# Side-chain replacements in a minibinder against tRNA 5-carboxymethoxyuridine methyltransferase

The target was tRNA 5-carboxymethoxyuridine methyltransferase from Ignatzschineriaceae.

Target sequence: MADTIEPVKTSDIHQENLSLSESQGKRFNQLSPRFTRNIYDTFKGRLRLAILERDFTTLGFHQSSLNILDIGAGQGQFALQLASQGHQLTLLEPSKEMLELAESRFLEAQLSATFLHTSVEKLPTLALPQYDLITCHAMIEWLEDPYQLFQLIKSHIKPEGILSLLFYNREGLIYHNLIRGNFRYIARGNFAGEQGGLTPISPIDYHELEQYLNDHKIQILKKSGIRTYYDFMQPEARKRISEEDHLKMELLYSENPDYLPHARYHHWLLQF

Starting binder sequence: EIRYGGMTAVEAFAFFRALVEMFDEDDDIAFQMLDAEADPDDTSEDARRARREFRKMKRRFEREIRRLFGR

Modelled complex:
């Protein structure tokens, strides 16, 4: 029987935007820990965080308070982790519902941030500062042209600023479907390009991405794989091994270049 | 304009992230659900199965959002 994730936990706190007074609705001190599902409650979430923290440590992020823009912030779980470490966060999220969850998470944690309900395409028109770090995690594959991200953020990233890019790996998707015999899905060519309008998912060809970055003189400081073997294991073998042992092994192979080509996601640190 | 069971691309993005991040769904299965909803003319068994799973998970997502926002 496949394990399903737990439902998003019920909260005693109804959403209130930050402009509403605490007297108009539920107070943040009434939020239960069950209000917001923590990404770290799942193996996939714990592994993603562990790899991100390791990769950020190599850049010395723990040594100073950074001004950070989180693009496609979702429910704000990762941004909240960064804020809890003393960083200043701006969250950009096009989904109103997700951004409201992020606001509630920050209020429950007694942390503040700037919350922007907008799309990344509008970023160049916004009067925002330049950032030490921009994070764009699991969202560029949703852009009509994923590579436009680099032009969209250019005016808001400091000289020698860092982009933390986490993306769904096209080669991993293809391989996973190959070993399952899903040849019809692969043959449709959904991975090869867009079919007009906004295509919600264009898994990233990391060879093309690397060429683009080189052509635009964006330096690649580090590459890591996220879930290099885990998703491909036979279910019974995967279940027999503890999550702690999976975490240790995935952390080890995350940095092995031989295991990045088929990893489910890649995490790249880029410098402008 | 591509729709995903009545959702816009922005809504589908939020839903996809909920599937994989909140509900711990397999990323390929989440892709297949969205692809099947984006191409309603695909009558294959794989597409029909993916659409059944999409409806189930969309109802779950909507229930959790209502619960979190107080309906």

All structures and binding effects described here were computed, and none was measured in an experiment.

## Helix 1 and the far end of the binder

The first candidate carried A18->F in binder helix 1, and computed binding stayed about level with the start. Neither the alanine nor the much larger phenylalanine made lasting contact with the target, so the added hydrophobic surface apparently went unused. The starting design remained the template, meaning the best design so far, on which the next candidate was built and against which it was judged.

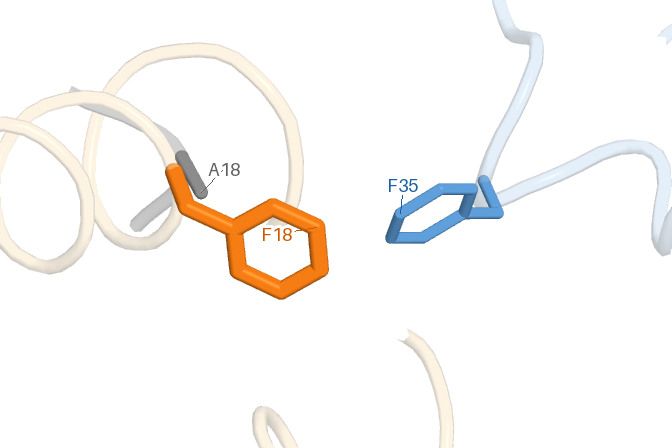
A18->F is shown near target F35, with the old side chain in gray, the new one in orange and the target in blue. Only one of the repeated predictions is pictured each time, with dashes for its possible hydrogen bonds; the description keeps to bonds found in a majority of the models.

A9->R, also in helix 1, brought a predicted gain. The alanine had only grazed target W142, whereas the arginine formed hydrogen bonds to the backbone of target W142 and P200. Arginine is long and can donate hydrogen bonds to backbone carbonyls, which probably let it grip this site without an acidic partner. This candidate became the template.

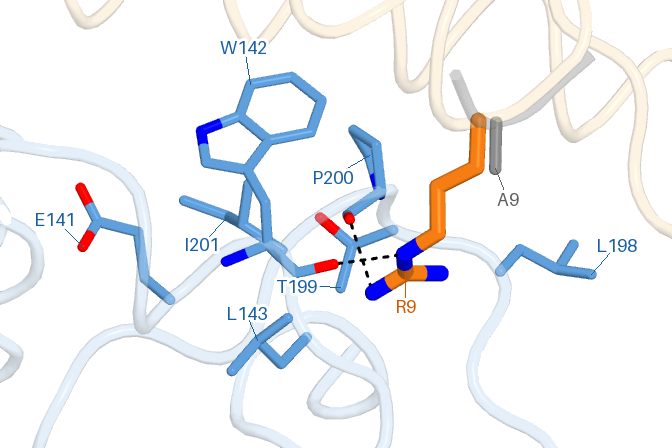
A9->R is shown with target W142, P200 and their neighbors.

With R67->V in helix 3, predicted affinity fell. The arginine had no stable partner on the target, and the valine merely brushed target S32. Binder E64 and D35 gained salt bridges with target R34 and R188, respectively, but binder R9 lost its hydrogen bond to target P200. That loss, or valine's poor fit to a helical backbone, may have outweighed the additions. The template kept R67.

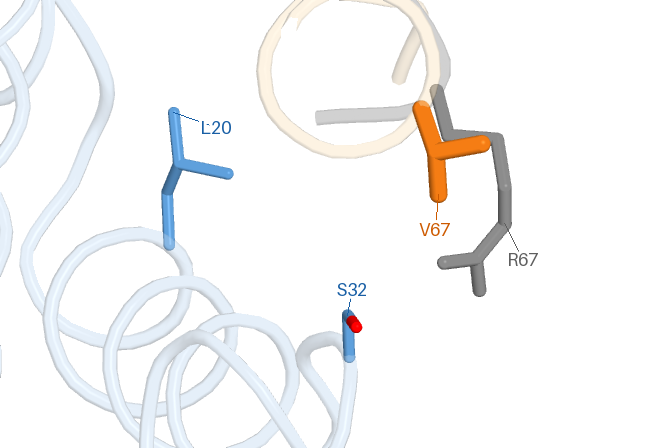
R67->V appears alongside target L20 and S32.

Computed binding went down with G70->Y, in the loop after helix 3. Neither residue engaged the target consistently, and the only contact change was new packing of binder M22 against target Q75. The contacts did not explain the result, and the glycine stayed.

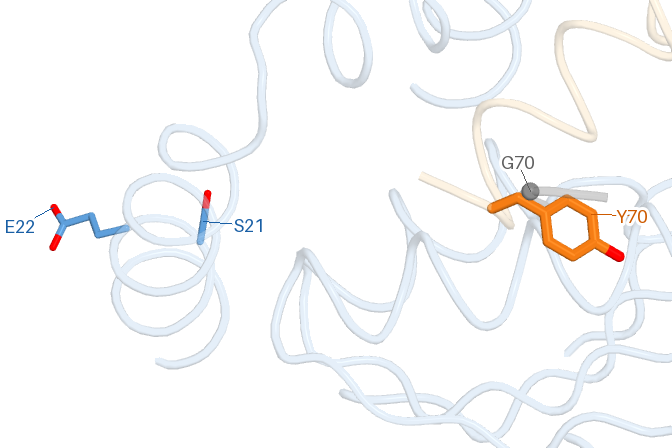
G70->Y is drawn with target S21 and E22.

## The binding faces of helices 1 and 2

R17->Q in helix 1 caused a large predicted loss. The arginine had formed a hydrogen bond to the backbone of target G72, while the glutamine only skimmed target G74. The salt bridge between binder D24 and target K44 also disappeared. Glutamine can donate hydrogen bonds too, but it probably lacked the reach or positive charge suited to this target loop. R17 was retained.

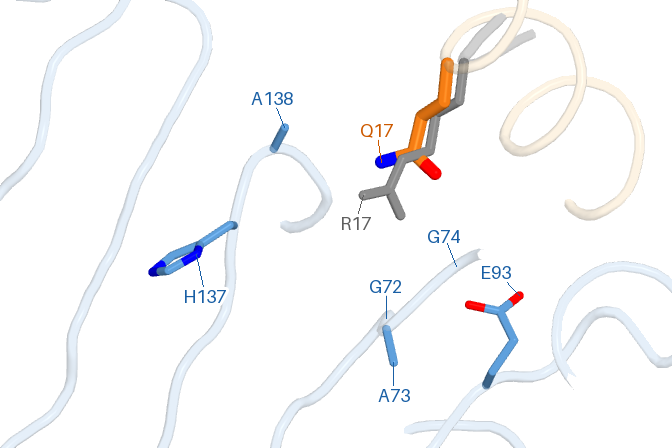
R17->Q is shown among target G72, A73, G74, E93, H137 and A138.

Predicted affinity fell sharply with D27->L at the start of helix 2. The aspartate had formed salt bridges with target K44 and R227, rested against target Y168 and Y265, and made a hydrogen bond to the latter. With leucine, the binder could not be placed reliably, so there were no new contacts to read. Removing a carboxylate from between basic residues likely undid a polar anchor, even though it also removed a like charge near target D231. The replacement was dropped.

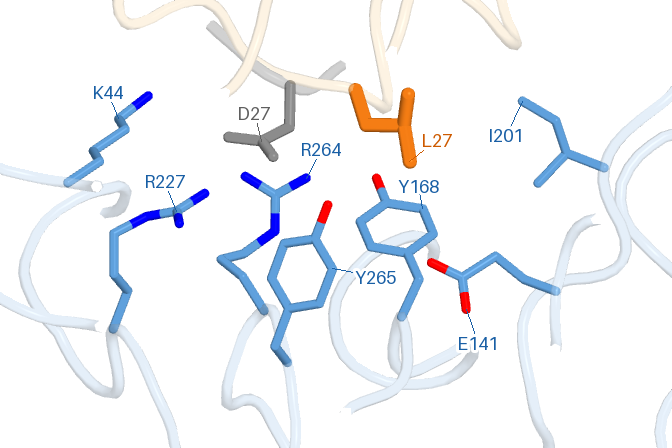
D27->L is pictured with target K44, Y168, R227, R264 and Y265.

The next candidate combined R9->E + Q32->M, in helices 1 and 2, and computed binding went far down. In the template, R9 had bonded to the backbone of target W142 and P200, and Q32 had leaned on target Y185. The candidate's position on the target was uncertain. Glutamate cannot donate hydrogen bonds as arginine does, which offered a plausible cause, but neither replacement was tested alone. Both were discarded.

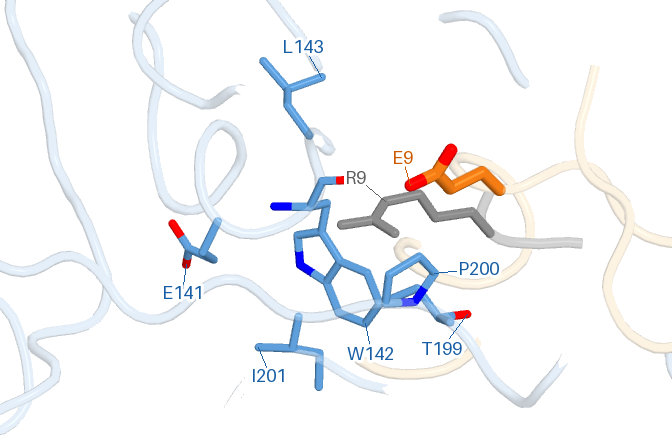
R9->E is shown with target E141, W142, L143, T199, P200 and I201.

V10->L in helix 1 left predicted affinity essentially unchanged. Valine had touched target P94 and S95, whereas leucine met only P94. Binder F31 gained packing against target W142, and binder R17 lost its hydrogen bond to target G72. These changes may have offset each other, or R17 may have contributed more than that bond alone. The template kept its valine.

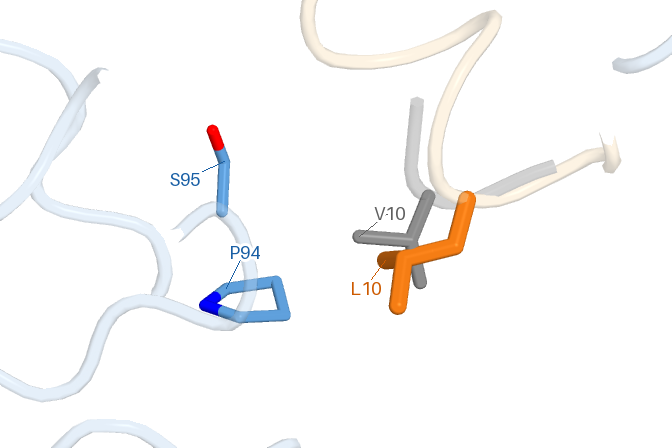
V10->L appears beside target P94 and S95.

## The patches around target F35 and R188

Predicted affinity rose with M22->Q + R67->L, in helices 1 and 3. Methionine had made only glancing contact with target Q75, while glutamine settled against both Q75 and target F35. Leucine lightly touched target R27 and L31, where arginine had held no partner. Binder F23 and D27 also gained packing against target F35 and R264, respectively, and the backbone of binder V20 bonded to target K44. The end of helix 1 seemed better seated, although this comparison could not divide the credit. Both replacements entered the template.

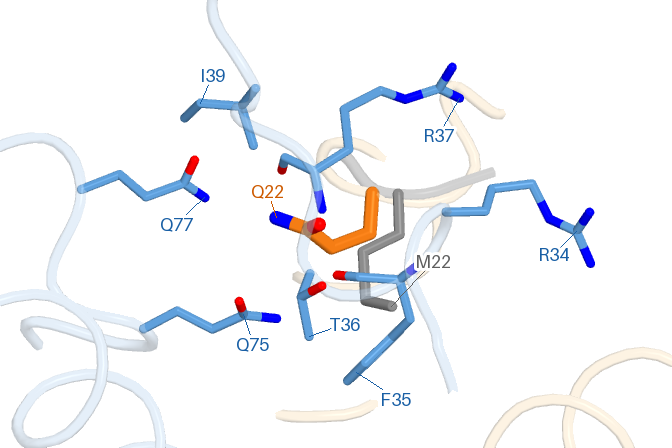
M22->Q is drawn with target R34, F35, R37, I39, Q75 and Q77.

D39->N, in the loop after helix 2, gave a predicted gain and was carried forward. The aspartate's salt bridge with target R188 gave way to simple packing by asparagine. Binder F16 and D27 gained contacts with target Y168, while some others were lost, including a hydrogen bond from binder R17 to target H137. With the acidic binder residues D35 and D42 also near R188, the charge at position 39 may have been surplus, and a neutral amide may have eased repulsion within that cluster.

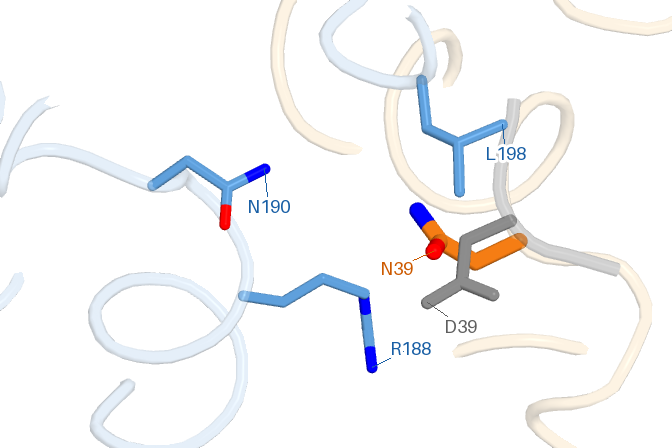
D39->N is shown with target R188, N190 and L198.

Pairing E21->D + D42->R sent computed binding down. In helix 1, glutamate had formed a salt bridge with target R48, whereas the shorter aspartate lay against target I39. In the loop after helix 2, arginine gained a hydrogen bond to target N190 but put a positive charge beside target R188, where aspartate had made a salt bridge. Shorter reach, charge repulsion or both could have been responsible, and neither replacement was kept.

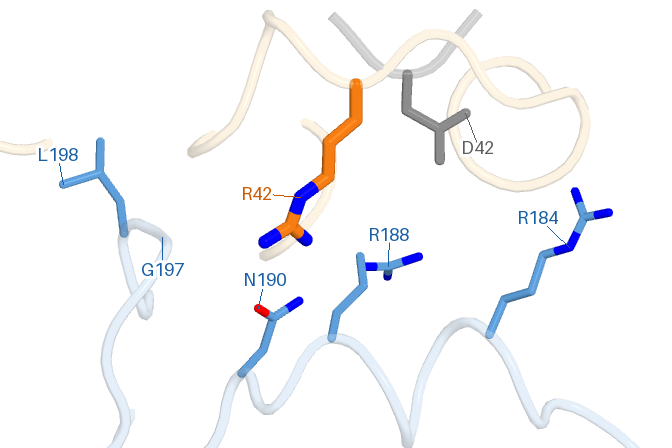
D42->R appears with target R184, R188, N190, G197 and L198.

A large predicted loss followed F23->D at the end of helix 1. The phenylalanine had lain against target R34 and F35, and no dependable binding arrangement emerged for the candidate. A small, charged side chain is costly to strip of water and probably could not stand in for the ring on this surface. The template was unchanged.

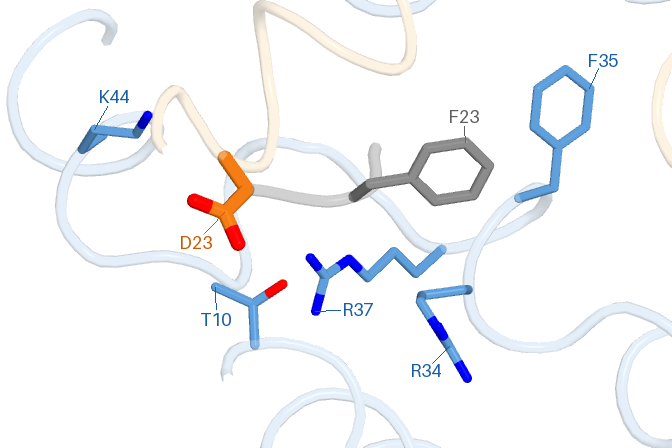
F23->D, laid onto the earlier design's pose, is shown with target R34, F35, R37 and K44.

When F61->D was made in helix 3, predicted affinity fell steeply. The ring had packed against target F35 and M98, and without it the modelled complex was too uncertain to interpret. Both partners were nonpolar, so aspartate likely removed hydrophobic packing while introducing an unpaired charge. F61 was kept.

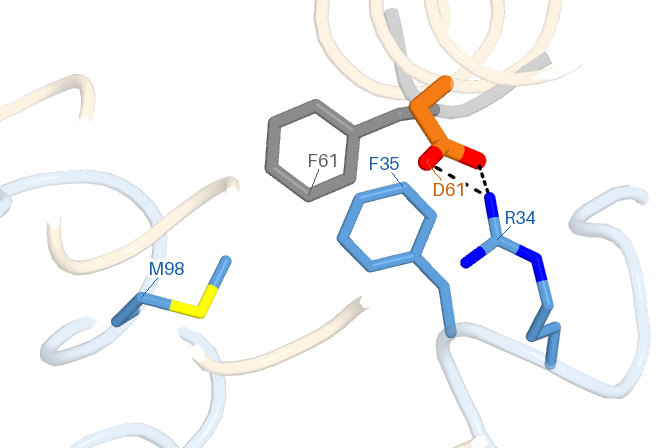
F61->D is pictured with target R34, F35 and M98.

## Along helices 3 and 1

K56->W in helix 3 drove computed binding far down. Neither lysine nor tryptophan held a contact with the target. Elsewhere, binder F16 and D27 lost interactions with target Y168 and binder N39 left target R188, while new packing appeared, such as binder I2 against target L198. The bulky ring may have disturbed the binder's own helices, but the contacts gave no clear reason for so large an effect. The lysine stayed.

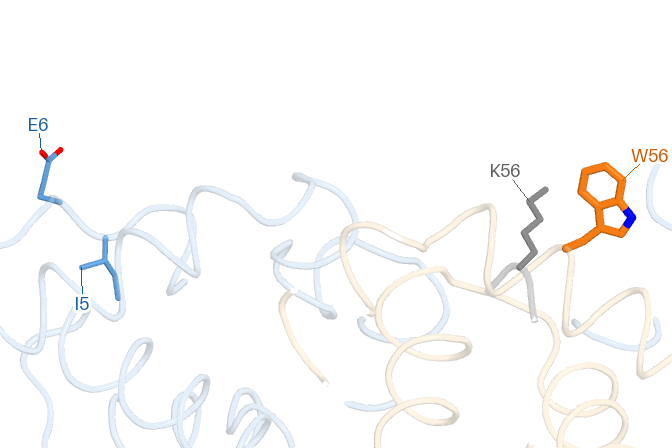
K56->W is drawn with target I5 and E6.

Q22->M restored the starting residue in helix 1 and produced a predicted loss. Methionine still lay against target F35 and Q75, but the hydrogen bond from the binder backbone at this position to target R37 was gone. Binder A14 also lost its packing against target M98, as did binder F16 against target Y168 and I201. Because binder L67 was present in both designs, this comparison isolated a benefit of glutamine, perhaps in how it seated the helix. Q22 remained in the template.

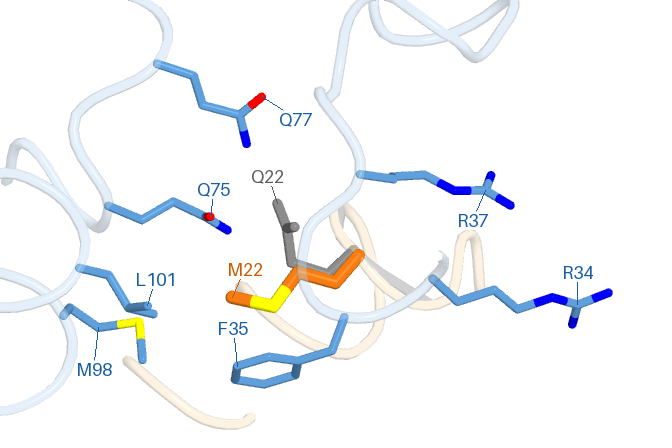
Q22->M is shown with target F35, R37, Q75, M98 and nearby residues.

With F13->K in helix 1, predicted affinity fell by a wide margin. Phenylalanine had nestled against target M139 and W142. Lysine lost the M139 contact and instead bonded to the backbone of target W142 and P200, the site that had suited binder R9. The binder shifted: its R9 traded the W142 bond for a salt bridge with target E144, and its Y4 and V10 lost packing. The new polar contacts apparently could not replace the aromatic fit, and the candidate was set aside.

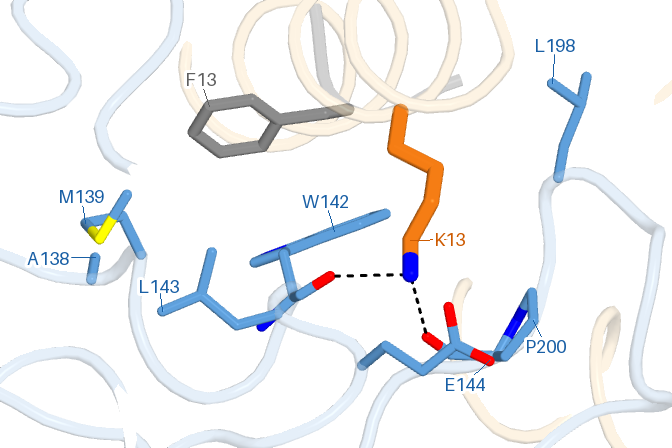
F13->K appears among target M139, W142, E144, L198 and P200.

Computed binding went up with F69->L at the end of helix 3. In the template, phenylalanine had rested only on target E100, while leucine reached target E97, E100 and L101. Binder I65 gained packing against target M98, binder R71 formed a salt bridge with target E97, and the backbone of binder F23 bonded to target R34, although binder Q22 lost its contacts with target R37 and Q75. The smaller side chain probably let helix 3 fit more closely against the target helix. This replacement was kept.

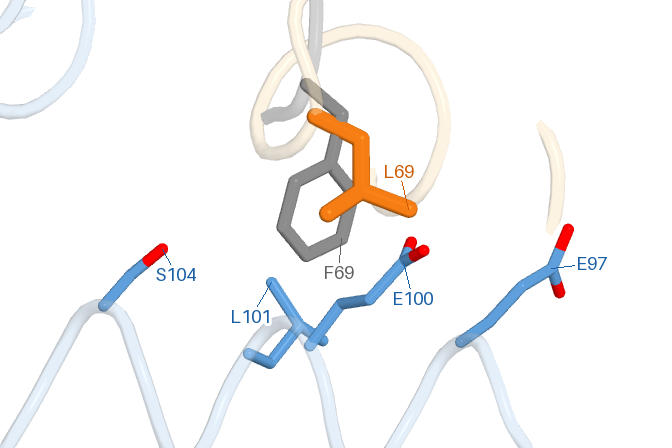
F69->L is shown with target E97, E100, L101 and S104.

## The whole interface

The best design overall carried A9->R + M22->Q + D39->N + R67->L + F69->L, which together gave a large predicted gain over the start.

Final binder sequence: EIRYGGMTRVEAFAFFRALVEQFDEDDDIAFQMLDAEANPDDTSEDARRARREFRKMKRRFEREIRLLLGR

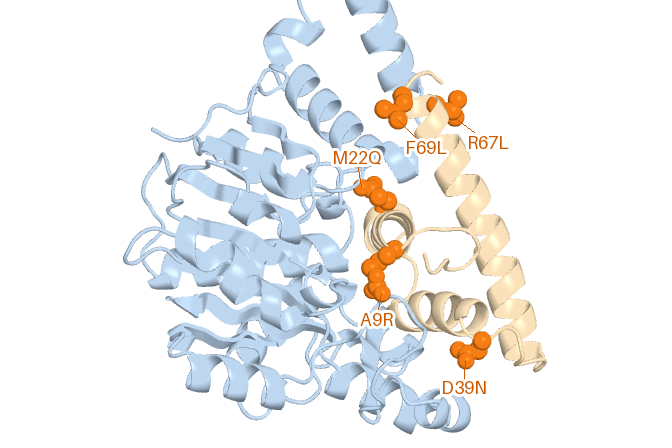
The final complex is shown with the target in pale blue, the binder in pale orange and the side chains that differ from the start as orange spheres.

The predictions favored a binder that combined hydrophobic packing with well-placed charges. Aromatic rings suited binder position 13, against target M139 and W142, and positions 23 and 61, around target F35. Aspartate suited position 27, between target K44 and R227, while arginine at positions 9 and 17 reached the backbone of target loops. Binder F16, F31 and L68 supplied further packing, and D24, D28 and D35 formed salt bridges, though none of these was varied.

Around those anchors, the predictions preferred glutamine to methionine at binder position 22, asparagine to aspartate at 39, and leucine to phenylalanine at 69. The support for binder L67, E21 and D42 came only from paired replacements. The changes to avoid were putting a charge in place of the aromatic anchors, removing the charge of binder D27 or R17, and placing valine at 67. Large rings at positions 18, 56 and 70, which had no lasting partner on the target, brought either no change or a predicted loss.